# Fitting a nanobody to the sheet of ribosomal protein uL18

The site on large ribosomal subunit protein uL18 poses a problem of mixed chemistry. An exposed phenylalanine lies on a beta sheet among small polar residues, with charges of both signs nearby. A binder has to cover the nonpolar surface without leaving polar groups cut off from both water and a partner.

Target sequence: MASTLTVRKSLSDRAKARARRQARGRKKIFGTVERPRMVVTRSSKHVFVQVIDDVAGNTLVSASTMEAELREMSGDKTAKAARVGTIIGERAKAAGITKVVFDKAGNQYHGRIAALADAAREAGLDF

Starting nanobody: QVQLVESGGGLVRTGGSLRLSCAASGSTLEIAAWKWYRQAPGLQREWIATILHNGVARYASSVEGRFTGSRENEETVYLYLNNLEPEDTAVYYCEVIYFLPGLSYWGQGTQVTVSS

In silico complex, binder last:
Amino acid sequence: MASTLTVRKSLSDRAKARARRQARGRKKIFGTVERPRMVVTRSSKHVFVQVIDDVAGNTLVSASTMEAELREMSGDKTAKAARVGTIIGERAKAAGITKVVFDKAGNQYHGRIAALADAAREAGLDF
Amino acid sequence: QVQLVESGGGLVRTGGSLRLSCAASGSTLEIAAWKWYRQAPGLQREWIATILHNGVARYASSVEGRFTGSRENEETVYLYLNNLEPEDTAVYYCEVIYFLPGLSYWGQGTQVTVSS
Repeated sequence: MASTLTVRKSLSDRAKARARRQARGRKKIFGTVERPRMVVTRSSKHVFVQVIDDVAGNTLVSASTMEAELREMSGDKTAKAARVGTIIGERAKAAGITKVVFDKAGNQYHGRIAALADAAREAGLDF
Repeated sequence: QVQLVESGGGLVRTGGSLRLSCAASGSTLEIAAWKWYRQAPGLQREWIATILHNGVARYASSVEGRFTGSRENEETVYLYLNNLEPEDTAVYYCEVIYFLPGLSYWGQGTQVTVSS
């Protein structure tokens, strides 16, 4: 059996592409309580970031462009993604988390994802 | 009002398969993730799978390779349980996590029983 996540035939073409991207990264992306996994989920309108302990499967902190501050904020989606990056960095630090493993969950590292990641680093997260 | 229904549980022999479903309705918010848990009698609830909005899935080591999660649409996910063993006997729960921190809903659970 291959050491990577197997792409399933029953998935849509989009889901298959995401599964393949995840499989390439998954072997090196695993979060623990000491160094949790910071994963970004994106829709056309919003981003959601979670910091997860993969051993227990628990979300330790999270942030989203759906939060009231971000919904009321002026600026484009990239500016809002950056603000979410700052917020998750602050929440992580308040929870005693300074180091994470970044998981872009099959998304490309540019645009909103890059803005979020850059802001999270600037807020003090090591990854 | 959000309504979340797990279904598809039942009695199956060792080595058998089941398909669980988790259907959410009643909210205009986008779902960010679906998480599956199970709880055997007398034990703590155990996380077993997460399916993200984009269809990407991760699994607990105890079920990886045997269980497969897939998103059917914006409101429904399936969890395929394959090669079931008696230790897989539990109530299976789905948690729907919205694109808003702290906002999630749980179903009532669906019983899976695996006989020898």

Numbering is sequential along each chain and follows no antibody scheme. All structures and changes in binding described here are computed, with nothing measured in the lab.

At the start, the binder's CDR3 loop gathers around target Phe48, while CDR2 reaches toward target Thr41, Arg37 and Ala105. Each round alters the best design so far, called the template.

## CDR3 and its neighbours around target Phe48

Round 1 changes binder Asn54 to Ser and Leu100 to Trp, and the predicted interaction with the target suffers. In the template, Asn54 of CDR2 hydrogen-bonds to the backbone of target Ala105, and Leu100 of CDR3 rests against target Met66 and Glu67. Serine may be too short for that bond, or tryptophan too bulky, but the variant has no reliable pose to show which.

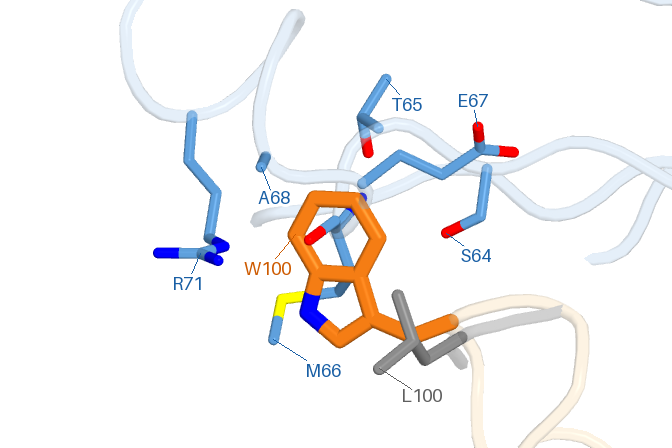
Binder Leu100 to Trp is overlaid on the template's pose near target Met66, Glu67 and Arg71, with the old side chain gray, the new one orange and target residues blue. These views use one predicted model apiece and draw its polar contacts as dashes; the description keeps to bonds found in a majority of the models.

Round 2, binder Tyr98 to Phe and Pro101 to Val: modelled binding deteriorates relative to the template. Tyr98 only grazes target Phe48, whereas Pro101 nestles among target Phe48, Ser62, Ala63, Ser64 and Glu67. The variant cannot be placed with confidence. Losing proline's compact ring, which also restrains the backbone, is the likelier cause, though the two changes are not separated.

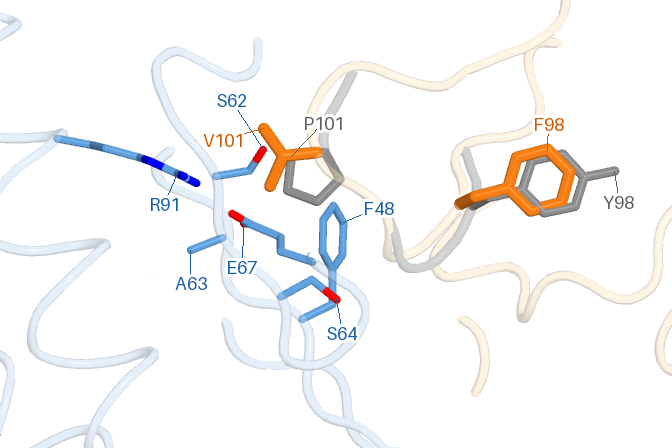
Binder Pro101 to Val and Tyr98 to Phe are overlaid on the template's pose, with target Phe48, Ser62 and Glu67.

In round 3, the Leu100 to Glu variant of the binder is predicted to engage the target less strongly than the template does. Leucine's contacts with target Met66 and Glu67 give way to an uncertain pose. A carboxylate here would replace nonpolar surface and could repel Glu67. The starting design remains the template.

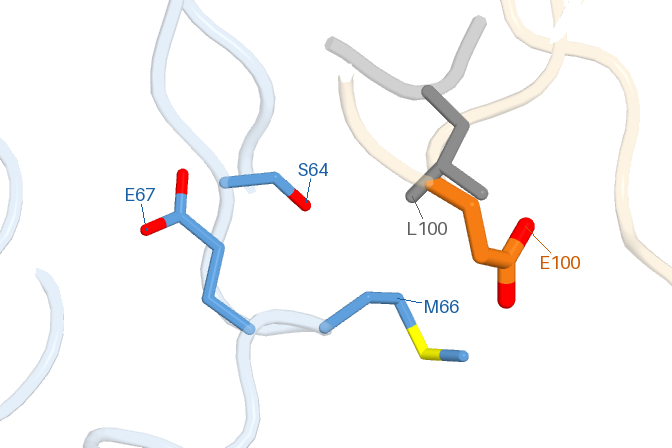
Binder Leu100 to Glu is shown beside target Ser64, Met66 and Glu67.

Round 4 changes binder His53 to Val and Tyr98 to Met, and the computed interaction benefits greatly. His53 of CDR2 lies against target Thr41 and Ser43, while the smaller valine only brushes Thr41. Met98, like the tyrosine, hardly reaches target Phe48.

The pose shifts, however, bringing binder Trp47 against target Ala56 and binder Phe99 against target Met66. Replacing one or both rings may let the nanobody settle better, but neither change can be credited alone. Both enter the template.

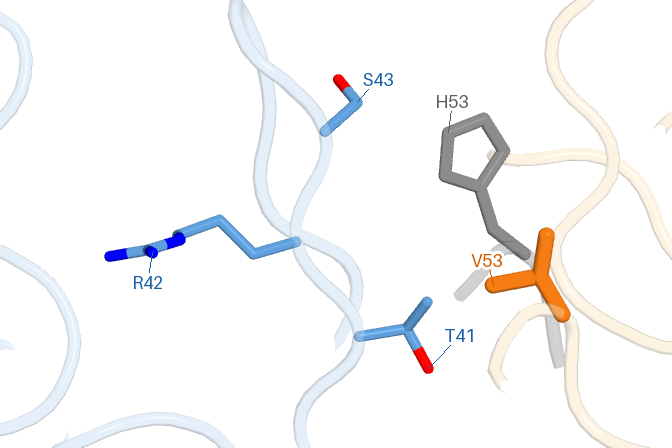
Binder His53 to Val is shown with target Thr41, Arg42 and Ser43.

Round 5, binder Leu100 to Ser and Pro101 to Gly: predicted binding falls far below that of the template. The original pair covers target residues from Phe48 across to Met66 and Glu67, and the variant finds no dependable pose. Serine and glycine offer little nonpolar surface and probably loosen the loop too.

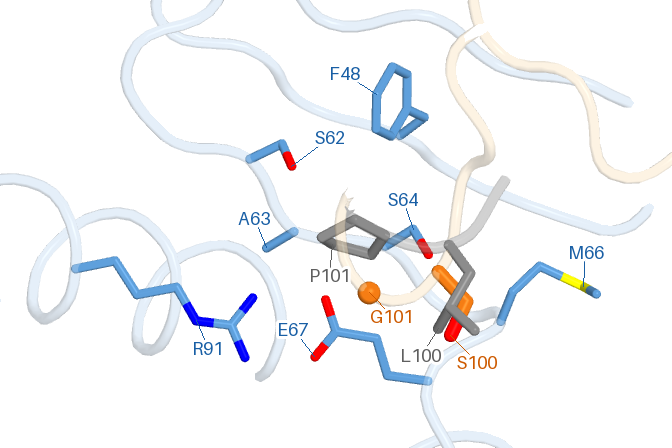
Binder Leu100 to Ser and Pro101 to Gly are shown near target Phe48, Ser64, Met66 and Glu67.

In round 6, the binder's Met98 to Asp variant is expected to engage the target far less strongly than the template. Met98 makes only glancing contact with target Phe48 and the variant's placement is uncertain, so contacts do not explain the loss. A short, charged side chain may disturb a CDR3 shape that both tyrosine and methionine support.

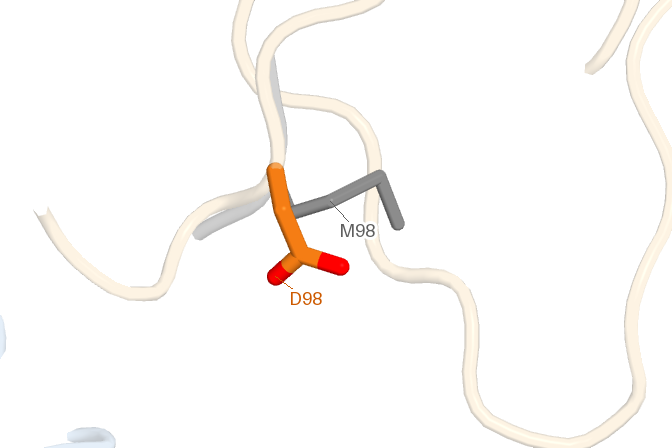
Binder Met98 to Asp is shown with no target residue close enough to draw.

Round 7 changes binder Leu100 to Ser alone, and the modelled interaction suffers badly. No convincing pose remains, even with Pro101 intact. Together with the glutamate result, this suggests that position 100 needs a nonpolar side chain to lie against target Met66 and Glu67.

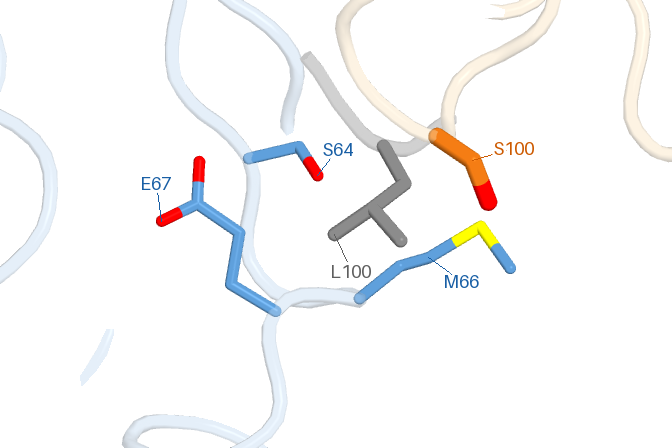
Binder Leu100 to Ser is shown next to target Ser64, Met66 and Glu67.

## The CDR2 flank and the loops over the sheet

Round 8, binder Tyr59 to Gln: computed binding improves over the template. Neither residue at this CDR2 position keeps a steady contact with the target, so the contacts offer no reason why a flexible amide does better than an aromatic ring. Gln59 is carried forward with Val53 and Met98.

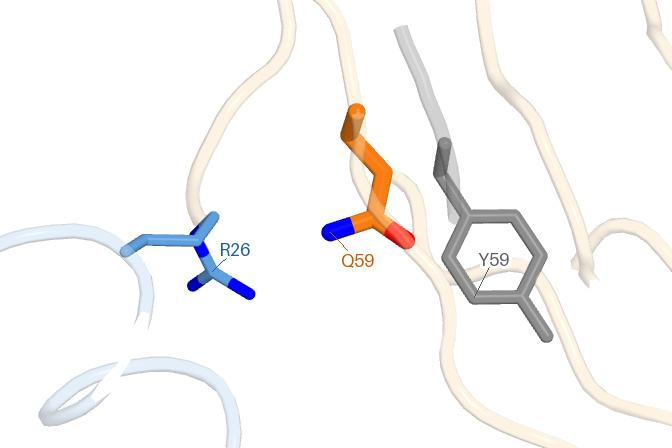
Binder Tyr59 to Gln is shown with target Arg26.

In round 9, the binder carrying Gln59 to Asp and Pro101 to Lys is predicted to engage the target much less strongly than the template. Gln59 has no lasting target contact to lose, whereas Pro101 sits against target Phe48 and the neighbouring strand. A long, charged lysine plausibly fits poorly there, though the pose is unresolved and the aspartate may contribute.

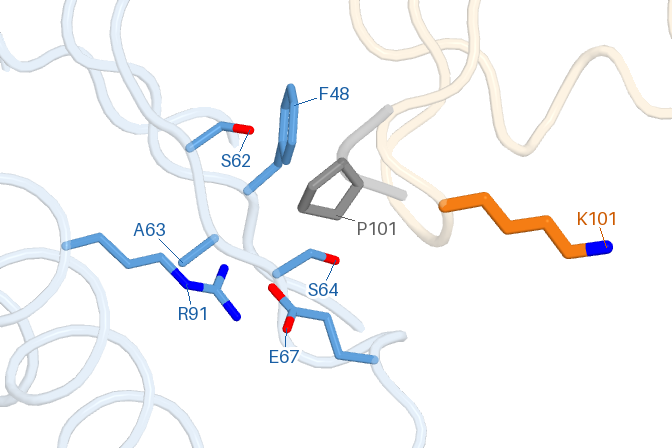
Binder Pro101 to Lys is overlaid on the template's pose among target Phe48, Ser62, Glu67 and Arg91.

Round 10 changes binder Phe99 to Tyr and Leu100 to Phe, and the predicted interaction suffers heavily. In the template, Phe99 is surrounded by target Thr41, Arg42, Ser43, His46, Val47, Phe48 and Met66, and its backbone hydrogen-bonds to target Ser64. The variant has no trustworthy pose. Both changes look conservative, but a close fit may leave no room for an added hydroxyl or a larger neighbour.

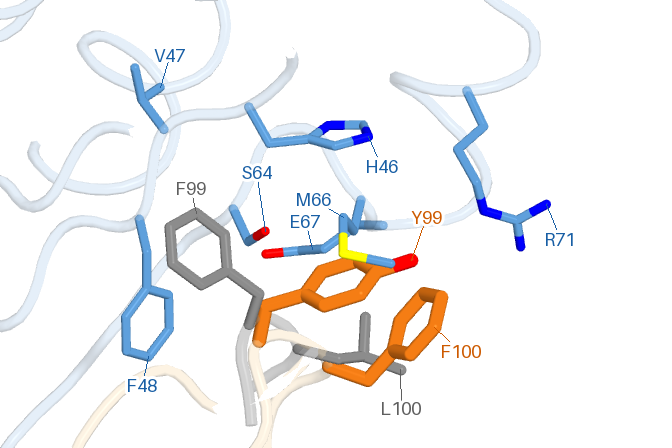
Binder Phe99 to Tyr and Leu100 to Phe are overlaid on the template's pose near target His46, Phe48, Met66 and Glu67.

Round 11, binder Glu30 to Phe and Val56 to Ile: modelled binding deteriorates sharply against the template. Glu30 of CDR1 hydrogen-bonds to target Ser43, and Val56 of CDR2 just reaches target Gln22. A phenyl ring cannot replace a carboxylate as a hydrogen-bond partner, which may matter. With two changes and no secure pose, the cause stays open.

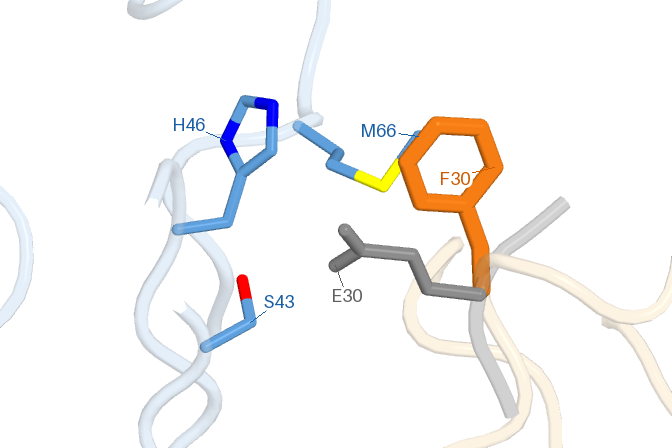
Binder Glu30 to Phe is overlaid on the template's pose beside target Ser43, His46 and Met66.

In round 12, the binder with Arg58 to Tyr and Pro101 to His is computed to engage the target far less strongly than the template. Arg58 of CDR2 lies along target Arg26 and Arg37 and hydrogen-bonds to the backbone of target Ile29. Neither new ring can be located reliably. Histidine may crowd proline's place beside target Phe48, in keeping with the other losses involving Pro101, but tyrosine could also be responsible.

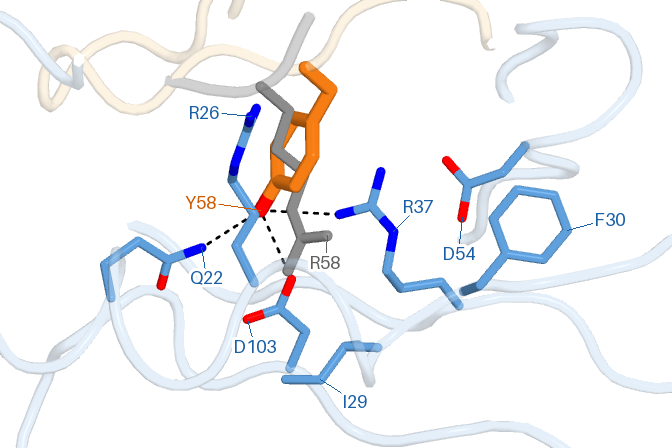
Binder Arg58 to Tyr is shown among target Arg26, Ile29, Arg37 and Asp54.

Round 13 changes binder Val53 to Lys and Arg58 to Asn, and the predicted interaction benefits. Lysine's long chain restores the packing against target Thr41 and Ser43 that histidine once supplied. Asn58 only skims target Ile29, Arg37 and Asp54, giving up the backbone hydrogen bond but removing a positive charge from beside Arg37. Better packing, less repulsion or both could explain the gain. The two changes join the template.

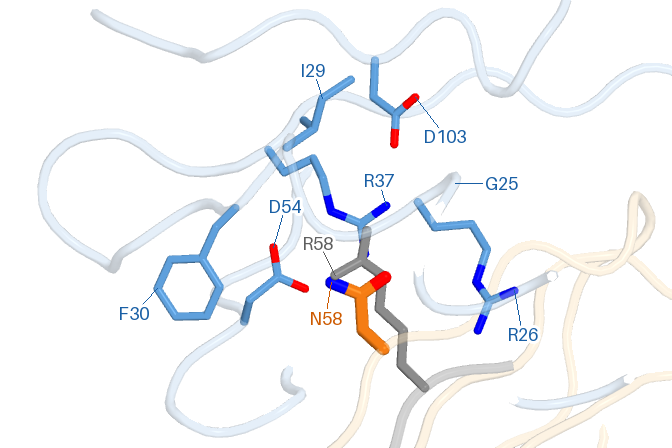
Binder Arg58 to Asn is shown among target Arg26, Ile29, Arg37 and Asp54.

Round 14, binder Gln59 to Glu: modelled binding holds steady relative to the template. Position 59 still has no persistent target contact, and a new contact between binder Leu52 and target Val39 brings no clear advantage. Tolerance of an acid here hints that Pro101 to Lys is the larger problem in round 9, although aspartate and glutamate can behave differently. The template keeps Gln59.

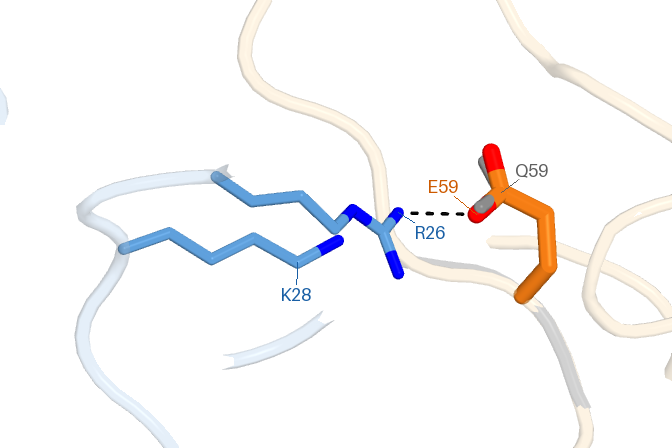
Binder Gln59 to Glu is shown with target Arg26 and Lys28, the template overlaid on the variant's pose.

## The pocket beside target His46 and Phe48

In round 15, the binder's Phe99 to Ser variant is predicted to engage the target far less strongly than the template. The phenylalanine's broad contact, from target Thr41 through Phe48 to Met66, is replaced by no well-defined pose. Serine could in principle keep the backbone hydrogen bond to target Ser64, so the loss points to the ring's role in filling the pocket.

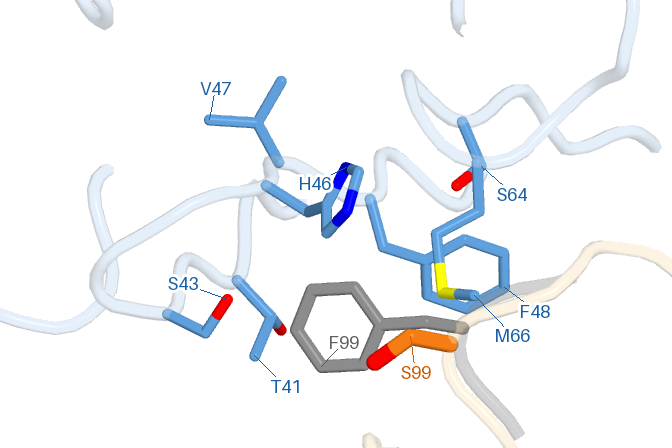
Binder Phe99 to Ser is overlaid on the template's pose among target Thr41, His46, Phe48 and Met66.

Round 16 changes binder Ala57 to Phe and Phe99 to Ile, and the computed interaction suffers severely. Ala57 of CDR2 has no stable target contact, Phe99 occupies the pocket, and the variant's position is uncertain. Branched isoleucine is nonpolar but probably cannot reproduce the fit of a flat ring. Added bulk at position 57 may also play a part.

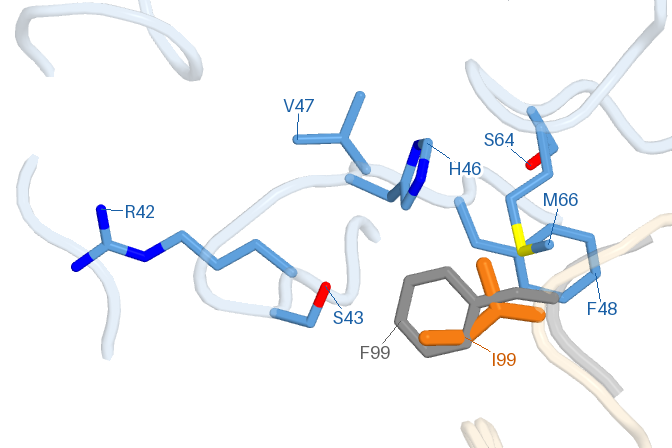
Binder Phe99 to Ile is overlaid on the template's pose among target Arg42, His46, Phe48 and Met66.

## The interface as a whole

The best design is the template from round 13, predicted to bind far better than the start and modelled with a confident interface. Its net changes are His53 to Lys, Arg58 to Asn, Tyr59 to Gln and Tyr98 to Met.

Final nanobody: QVQLVESGGGLVRTGGSLRLSCAASGSTLEIAAWKWYRQAPGLQREWIATILKNGVANQASSVEGRFTGSRENEETVYLYLNNLEPEDTAVYYCEVIMFLPGLSYWGQGTQVTVSS

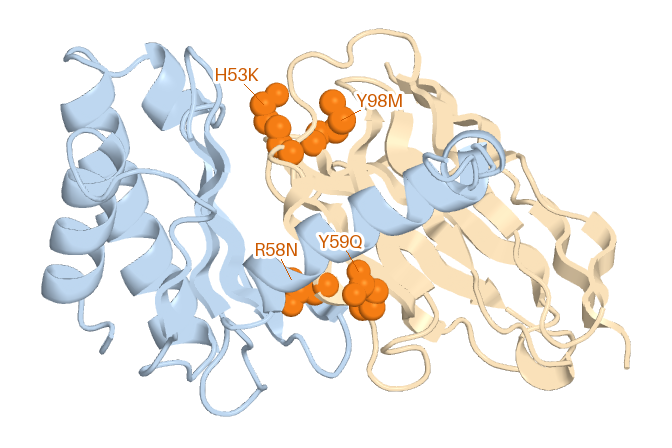
The final complex shows the target in pale blue and the binder in pale orange, with side chains that differ from the start as orange spheres.

The predictions favor a binder that keeps a closely fitted, nonpolar CDR3: a phenyl ring at 99 beside target Phe48, leucine at 100 against target Met66 and Glu67, and proline at 101 on the sheet. Single changes support the first two, while the evidence for proline comes only from paired changes. Around this core, binder Ala32 and Ile97 help cover target Phe48, and binder Trp47 rests on the target loop from Asp54 to Gly57. Binder Lys35 and Asn54 supply hydrogen bonds to the target's backbone.

At the edges, the predictions favor a long lysine at binder position 53 together with a small, neutral asparagine at 58, near target Arg37. They also favor glutamine or glutamate at 59 and accommodate methionine at 98. They argue against aspartate at 98, serine at 99, and serine or glutamate at 100, and, less conclusively, against adding bulk anywhere from 99 to 101.